# A nanobody against a ClpA/ClpB-like protein from Dinghuibacter

The most distinctive residue at this site is a phenylalanine near the target's N-terminus, in a proline-rich stretch just ahead of a helix. The target is a ClpA/ClpB-like protein from Dinghuibacter, possibly a single domain of it, and the binder is a nanobody. All structures and binding effects here are computed, not measured.

Target sequence: MPNPFSARAKEVLSFASEEAIRLDDHTLDTEHLLLGLIRQGNNYALTSFRHAHIDLDKLWKEAESASLLRGHSRRKPDLRLPLSRTATKVLERAEREARSLQSALIEPEHLVLALLRHKRNRAARILEQFSLGYEEFLRNLR

Starting nanobody: EVQLVESGGGLVQAGGSLRLSCVASGIDESSLFLAWYRQPPGNERDWVATILYDIILYADSVKGRFTVSRDNAKNTLYLQMNSLEPEDTATYYCWDDDNKIWGQGTLVTVSS

A model of the two together, with the target as the first chain:
């Protein structure tokens, strides 16, 4: 049985971590997952965003702004910030989303489905500002 | 160069417990994805658990019996194995997915 995370999903998380550090945040949170998705650049979640006519430059700016509004870390972070509680729940949920779609691996689109399932995270609120909810995103994947 | 060294394997009776360690050397803070695999005698390596930050995912066959933890200060990954069954007999490997490096493995034998 293979490791459940796909190569693309691992890249998204790696980029999200780098963005959280660049923005001098306290934790890796859901808006950094959006930054990681855009940076990874070659995934079905982004394809779906483009089909929904989401302006990726605006999406980037909204995600960056959400991180900056939390203020700076008071100490220099190492290369790995802890996950926020919310990001942890999203990542744990992503496995369930992958299974419900009969996917052997957790892919970037399953991260987005997990974000949209939990409406109480900043990434989901940002995506709702772009008129993208769970059902519309799921429909765009099919 | 990156090296992973597993330890803690041995012979244990069914129902018993064992704690495996995986010590990383030559790694400087870069690995995000670590995993435990096991290879039963005469079989292919099977995924046991993935460790990504604080997220730990387990194979269904070990969920509830095995627990993974990490000590970043010691660059050590642990696998606590409880309620061991003869089917858990295998060589256990740690895997660094970022560097594509396997450890040399530690043998666990569970007797009935």
């Amino acid at each position: 049985m293979p490791n459940p995370f796909s190569a693309r999903a691992k890249e998204v998380l790696s980029f999200a971590s780098e963005e959280a550090i660049r923005l001098d945040d306290h934790t890796l949170d859901t808006e950094h997952l959006l930054l990681g998705l855009i940076r990874q650049g070659n995934n079905y979640a982004l394809t779906s965003f483009r089909h929904a006519h989401i302006d990726l430059d605006k999406l980037w700016k909204e995600a960056e702004s959400a991180s900056l509004l939390r203020g700076h870390s008071r100490r220099k972070p190492d290369l790995r910030l802890p996950l926020s509680r919310t990001a942890t729940k999203v990542l744990e949920r992503a496995e369930r989303e992958a299974r419900s779609l009969q996917s052997a691996l957790i892919e970037p689109e399953h991260l987005v489905l997990a974000l949209l399932r939990h409406k109480r995270n900043r990434a989901a609120r940002i995506l709702e500002q772009f008129s993208l909810g769970y059902e519309e995103f799921l429909r765009n994947l099919r | 160069e990156v090296q992973l060294v597993e330890s803690g394997g041995g012979l244990v009776q069914a129902g018993g417990s064992l704690r495996l360690s995986c010590v990383a050397s030559g790694i400087d803070e870069s690995s995000l994805f670590l995993a435990w695999y096991r290879q039963p005698p005469g079989n292919e390596r099977d995924w046991v658990a993935t460790i990504l930050y604080d997220i730990i995912l387990y194979a269904d066959s070990v969920k509830g019996r095995f627990t993974v933890s990490r000590d970043n200060a010691k660059n050590t990954l642990y696998l606590q194995m409880n309620s061991l069954e003869p089917e858990d007999t295998a060589t256990y490997y740690c895997w660094d997915d970022d560097n594509k490096i396997w450890g040399q493995g530690t043998l666990v034998t569970v007797s009935s």

That phenylalanine is the target's F5, and the binder starts with F33, T50, L52 and L57 around it. Numbering runs sequentially along each chain rather than by an antibody scheme. Each round is compared with the parent sequence, meaning the best design so far.

## CDR1 and the target's R80 loop

Round 1 makes the replacements S30A and S31T in CDR1, where both serines only graze the target's R80. The pair is predicted to weaken binding sharply and is dropped. No reliable pose emerges. Such light contacts do not explain this, though the loop's shape may be affected.

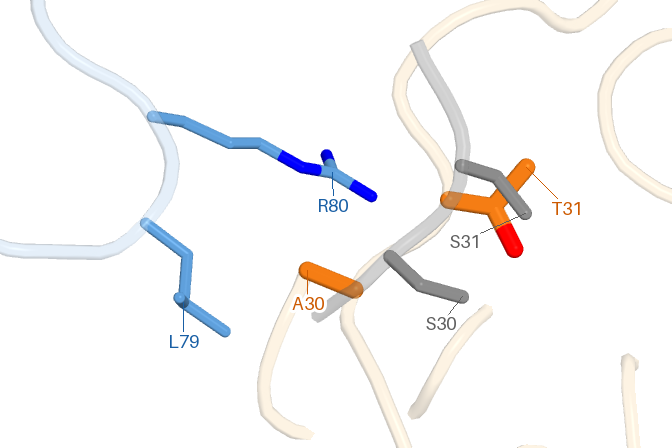
S30A and S31T near the target's L79 and R80, with old side chains in gray, new ones in orange and target residues in blue. Here and below, any dashes link polar atoms that lie close in one sampled model; the text goes by what most predictions agree on, which may be fewer bonds.

Round 2 combines S31N with F33I, whose original phenylalanine lies against the target's F5, K10 and L13. Against the parent sequence, predicted binding is much weaker. Again the model cannot place the binder with confidence. Isoleucine may cover that patch less well than a flat ring, but S31N could also contribute.

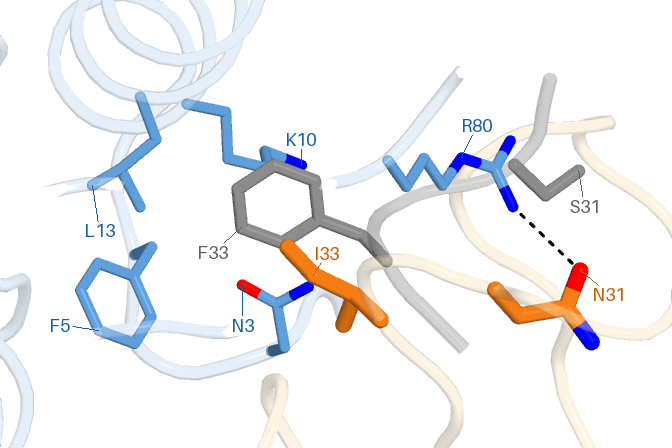
F33I and S31N with the target's F5, K10, L13 and R80.

Round 3 pairs S31T, beside the target's R80, with D98T, at a CDR3 position that has no lasting target contact. The predicted effect is favorable, and both replacements enter the parent sequence. T31 makes a backbone hydrogen bond with R80, while T98 stays off the target. Since round 1 also contained S31T, either S30A was the problem there or D98T compensates here.

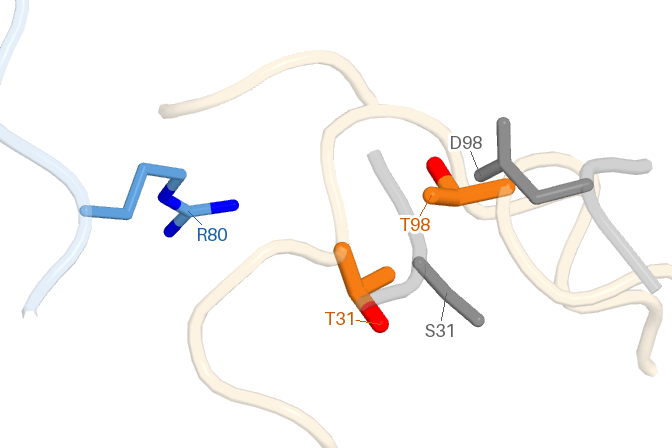
S31T and D98T, with the target's R80.

## CDR2 and the target's N-terminal segment

Round 4 tests L57W, where the binder's leucine rests on the target's P4 and F5. With tryptophan present, the binder's hold is expected to stay about the same, so leucine remains. W57 touches the same residues, but the binder's T50 loses the target's F5 and its D60 loses a salt bridge to the target's R99. The extra bulk seems to bring no net benefit.

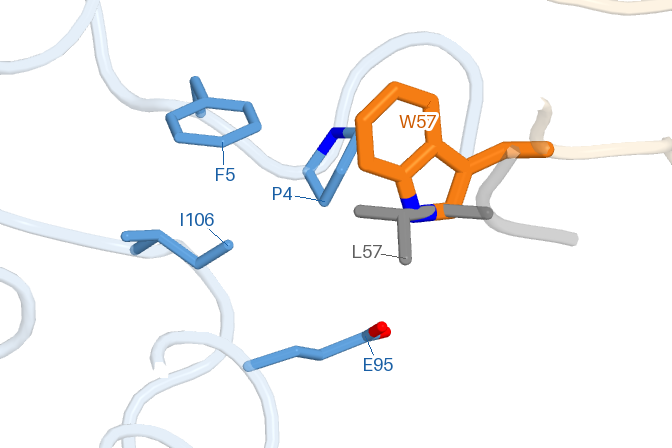
L57W beside the target's P4, F5, E95 and I106.

Round 5 introduces T50F and I55L. T50 hydrogen-bonds to the target's N3 and touches F5, while I55 sits on the target's T88, L91 and E92. The pair is predicted to strengthen binding and is carried forward.

F50 gives up the hydrogen bond but spreads across the target's N3, P4 and F5, and L55 keeps L91 and E92. The binder's framework residues Y37 and D46 gain contacts at the target's M1 and P2, although CDR1 loses some packing on R80 and F5. A ring plausibly suits this proline and phenylalanine surface, but neither replacement is isolated.

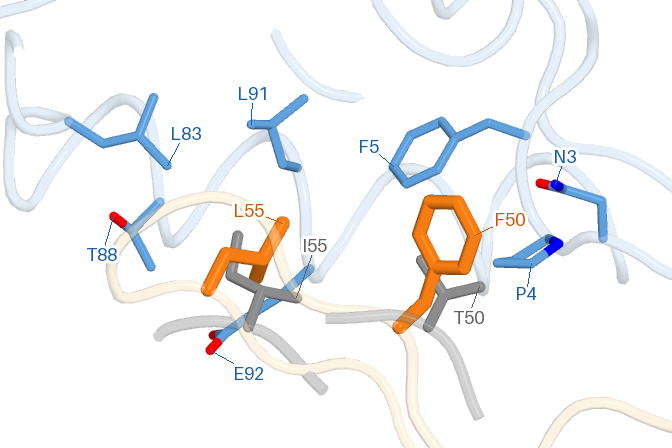
T50F and I55L with the target's N3, P4, F5, T88, L91 and E92.

Round 6 combines F50V with D97H. F50 covers the target's N3 to F5, and D97 in CDR3 has a hydrogen bond to the target's N3 and a salt bridge to its K10. Relative to the parent sequence, predicted binding is weaker, and the pair is discarded. The binder adopts a different pose, with V50 on the target's P82 and L83 and H97 just brushing L81. Losing both ring and charge probably removes the anchors for the original orientation.

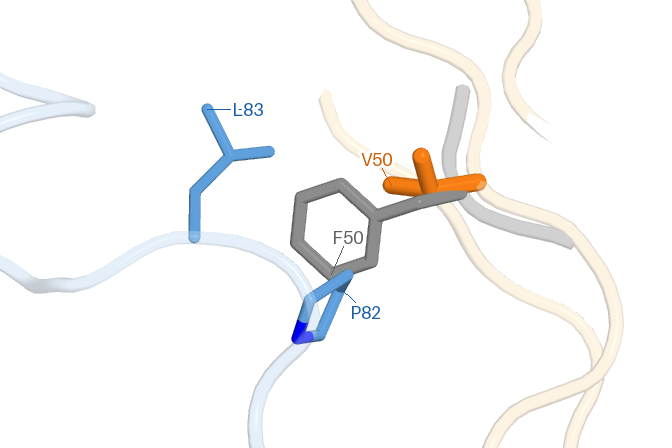
F50V with the target's P82 and L83, the old binder laid onto the new pose.

## The CDR2 turn and its flanks

Round 7 makes Y53F and L55F. Y53 hydrogen-bonds to the target's S17 and lies along R80, L81 and L83, while L55 touches the target's L91 and E92. The computed effect is favorable, and both are kept.

F53 now sits against the target's S17, L28 and L83, and F55 adds L83 to its contacts. Between them, the binder's D54 gains packing on the target's P82 and a hydrogen bond to the L83 backbone. Without its hydroxyl, the ring at 53 may settle better among the leucines, though the credit belongs to the pair.

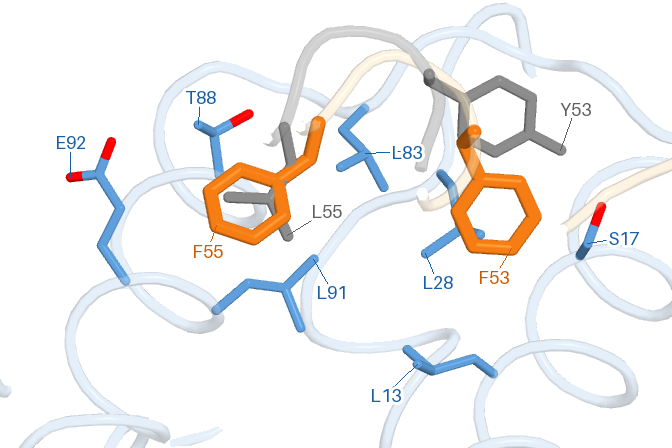
Y53F and L55F among the target's S17, L28, L83, L91 and E92.

Round 8 tests L52P alone, at a leucine that now only skims the target's L83 and L91. With proline in place, the binder's hold is predicted to tighten, so it joins the parent sequence. P52 packs against the target's F5. Proline stacks well on aromatic rings and restricts the backbone, and either property could explain the gain.

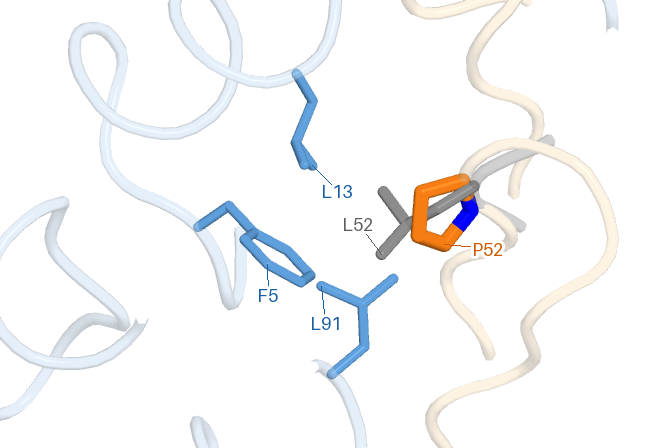
L52P with the target's F5, L13 and L91.

Round 9 brings F50Y and D54Y. F50 by now reaches the target's K10 as well as N3 to F5, and D54 holds P82 and the L83 backbone. These replacements are predicted to weaken binding greatly and are dropped. Y50 no longer reaches K10, and Y54 keeps P82 but loses the hydrogen bond. Extra packing by the binder's F55 apparently cannot make up for that lost bond or for an awkwardly placed hydroxyl at 50.

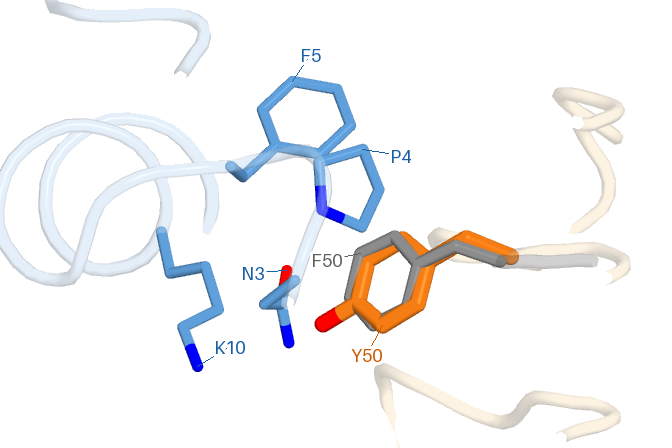
F50Y with the target's N3, P4, F5 and K10.

## CDR1 and the target's K10 to S14 helix

Round 10 pairs E29R with F33P. E29 lightly contacts the target's L79 and R80, and F33 rests on its K10 and L13. Next to the parent sequence, the modelled binding is far weaker, with no dependable pose. Proline removes the ring and may distort the backbone, while arginine could put a positive charge near R80. Either might be responsible.

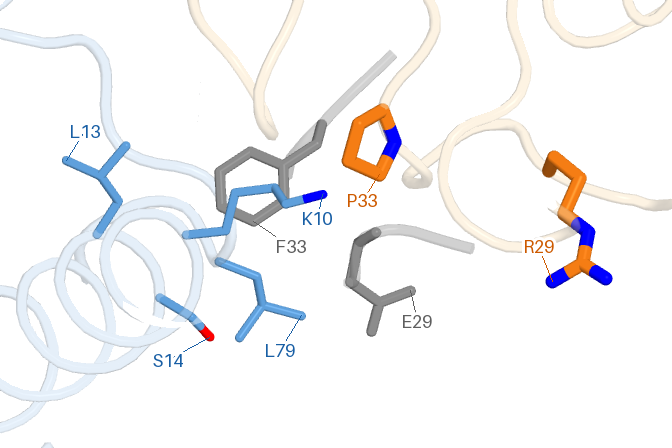
E29R and F33P with the target's K10, L13, S14 and L79.

Round 11 makes L32R and W95D. L32 nestles against the target's S14, L79 and R80, and W95 in CDR3 covers the target's M1. The predicted effect is strongly unfavorable, so the parent sequence stands. Neither new residue keeps a stable contact, and the binder's Y37, D46 and P52 lose packing on the target's N-terminal segment. Charged groups are probably poor substitutes at these two hydrophobic contacts.

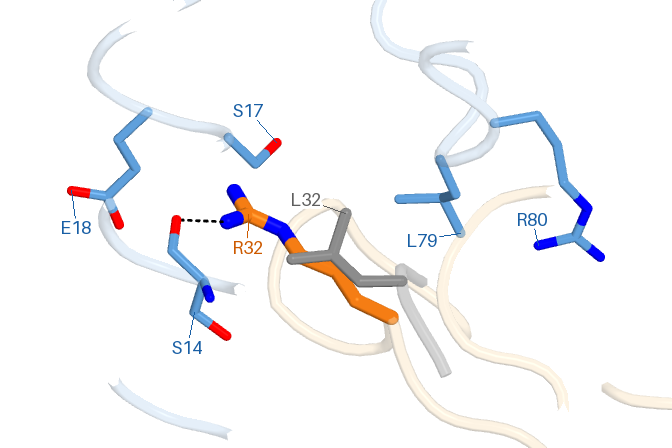
L32R near the target's S14, L79 and R80.

## CDR2 around the target's L83

Round 12 combines F53Y with L57I. F53 sits among the target's L13, S17, L28 and L83, and L57 touches its P4 and E95. With both replacements present, the binder's hold is expected to loosen considerably, and neither is kept.

Y53 hydrogen-bonds to the target's S17 and L81 backbone but leaves L13, while I57 shifts onto F5. The new hydrogen bonds may draw the ring away from its nonpolar seat. That fits round 7, although L57I could share the blame.

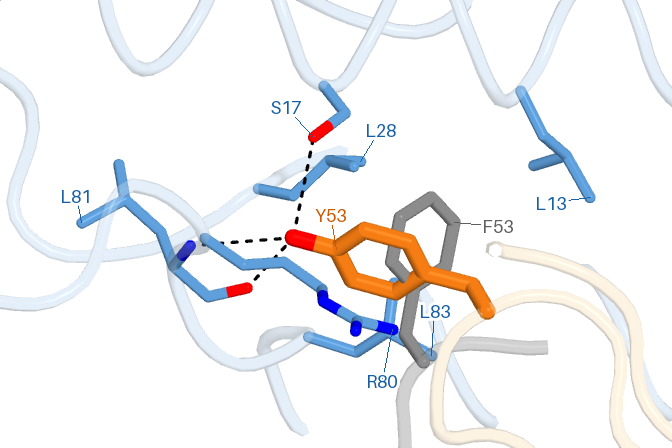
F53Y with the target's L13, S17, L28, R80, L81 and L83.

Round 13 tests F53R at the same leucine-lined spot, along with F55L, whose original ring lies on the target's L91 and E92. The pair is predicted to weaken binding markedly and is set aside. Like tyrosine, R53 bonds to the target's S17 and L81 backbone and loses L13, while L55 keeps its partners and adds T88. Position 53 is the likelier cause, since it also brings a positive charge beside the target's R80.

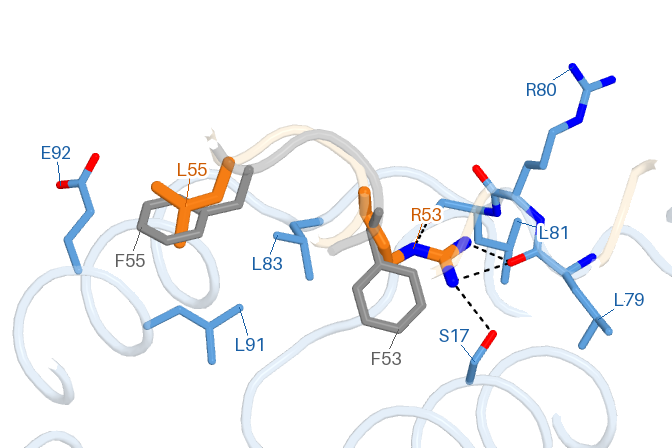
F53R and F55L with the target's S17, R80, L81, L83, L91 and E92.

Round 14 makes D54V and F55W. D54 contacts the target's P82 and L83 backbone, and F55 covers its L91 and E92. Compared with the parent sequence, predicted binding is much weaker, and no trustworthy pose is found. Valine has no side-chain hydrogen bond to offer and may strain the turn, while tryptophan may be too large.

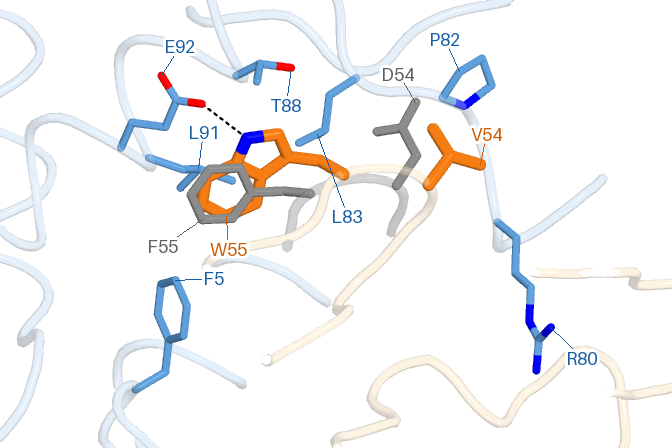
D54V and F55W near the target's P82, L83, L91 and E92.

## CDR1 and CDR2 on the target's helices

Round 15 pairs L32I with F33H. L32 touches the target's S14, L79 and R80, and F33 its K10 and L13. The computed effect is strongly unfavorable, and the variant, which lacks a credible pose, is dropped. Isoleucine branches closer to the backbone and histidine is more polar, so this patch may need both the right shape and a nonpolar surface.

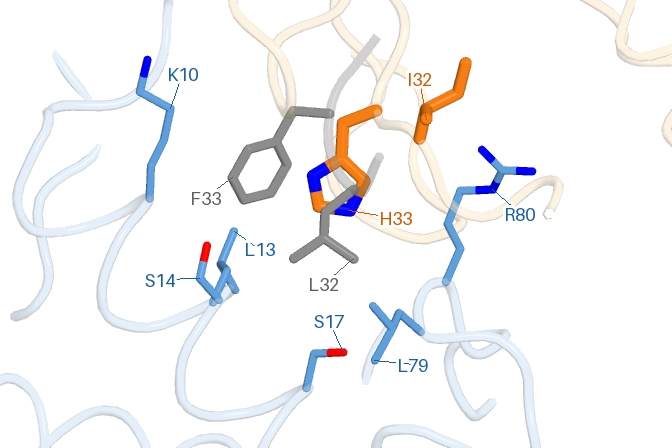
L32I and F33H with the target's K10, L13, S14, L79 and R80, the variant laid onto the earlier design's pose.

Round 16 combines S30N with F55V. S30 grazes the target's L79, and F55 rests on its L91 and E92. With these in place, the binder's hold is predicted to remain about the same, so the parent sequence is retained. N30 packs on L79 and V55 adds T88, but the binder's D54 loses its hydrogen bond and its F50 loses the target's K10. Gains and losses may cancel, and a ring at 55 appears dispensable here.

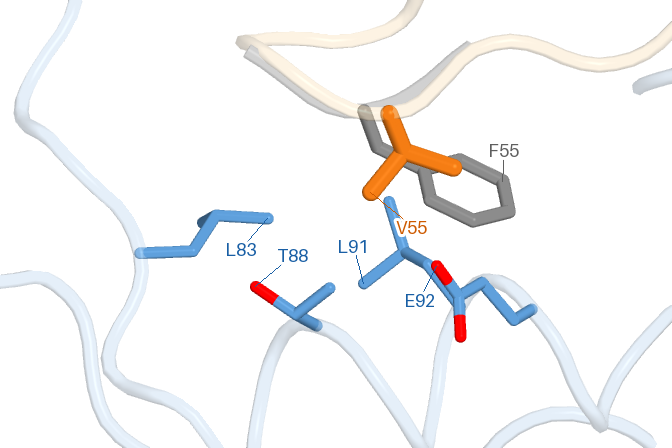
F55V with the target's L83, T88, L91 and E92.

## What this target wants from a binder

The best design is the one from round 8, carrying S31T, T50F, L52P, Y53F, I55F and D98T. It is predicted to bind far better than the starting nanobody, with a confidently modelled interface.

Final sequence: EVQLVESGGGLVQAGGSLRLSCVASGIDESTLFLAWYRQPPGNERDWVAFIPFDFILYADSVKGRFTVSRDNAKNTLYLQMNSLEPEDTATYYCWDDTNKIWGQGTLVTVSS

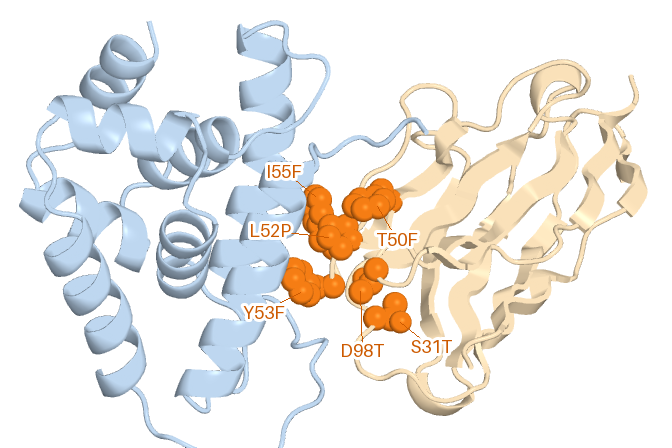
The whole final complex, with the target pale blue, the binder pale orange and side chains that differ from the start as orange spheres.

The predictions favor nonpolar cover for the target's N-terminal segment: the binder's F50 across N3 to F5, P52 against F5, and Y37, W47 and W95 around M1 and P2. They also favor phenylalanine at binder position 53, among the target's L13, L28 and L83, and keeping L32 and F33 against the target's K10 to S14 helix.

The favored polar anchors are the binder's D97, paired with the target's N3 and K10, and its D54 at the target's L83 backbone. Binder positions 55 and 57 look more forgiving, with valine at 55 and tryptophan at 57 each appearing in a variant predicted to match its parent sequence.

The predictions argue against polar or charged groups at binder position 53, even when they add hydrogen bonds, against charges at 32 and 95, and against replacing F33 or D54. Those warnings all come from paired replacements, so each is an inference about the individual position.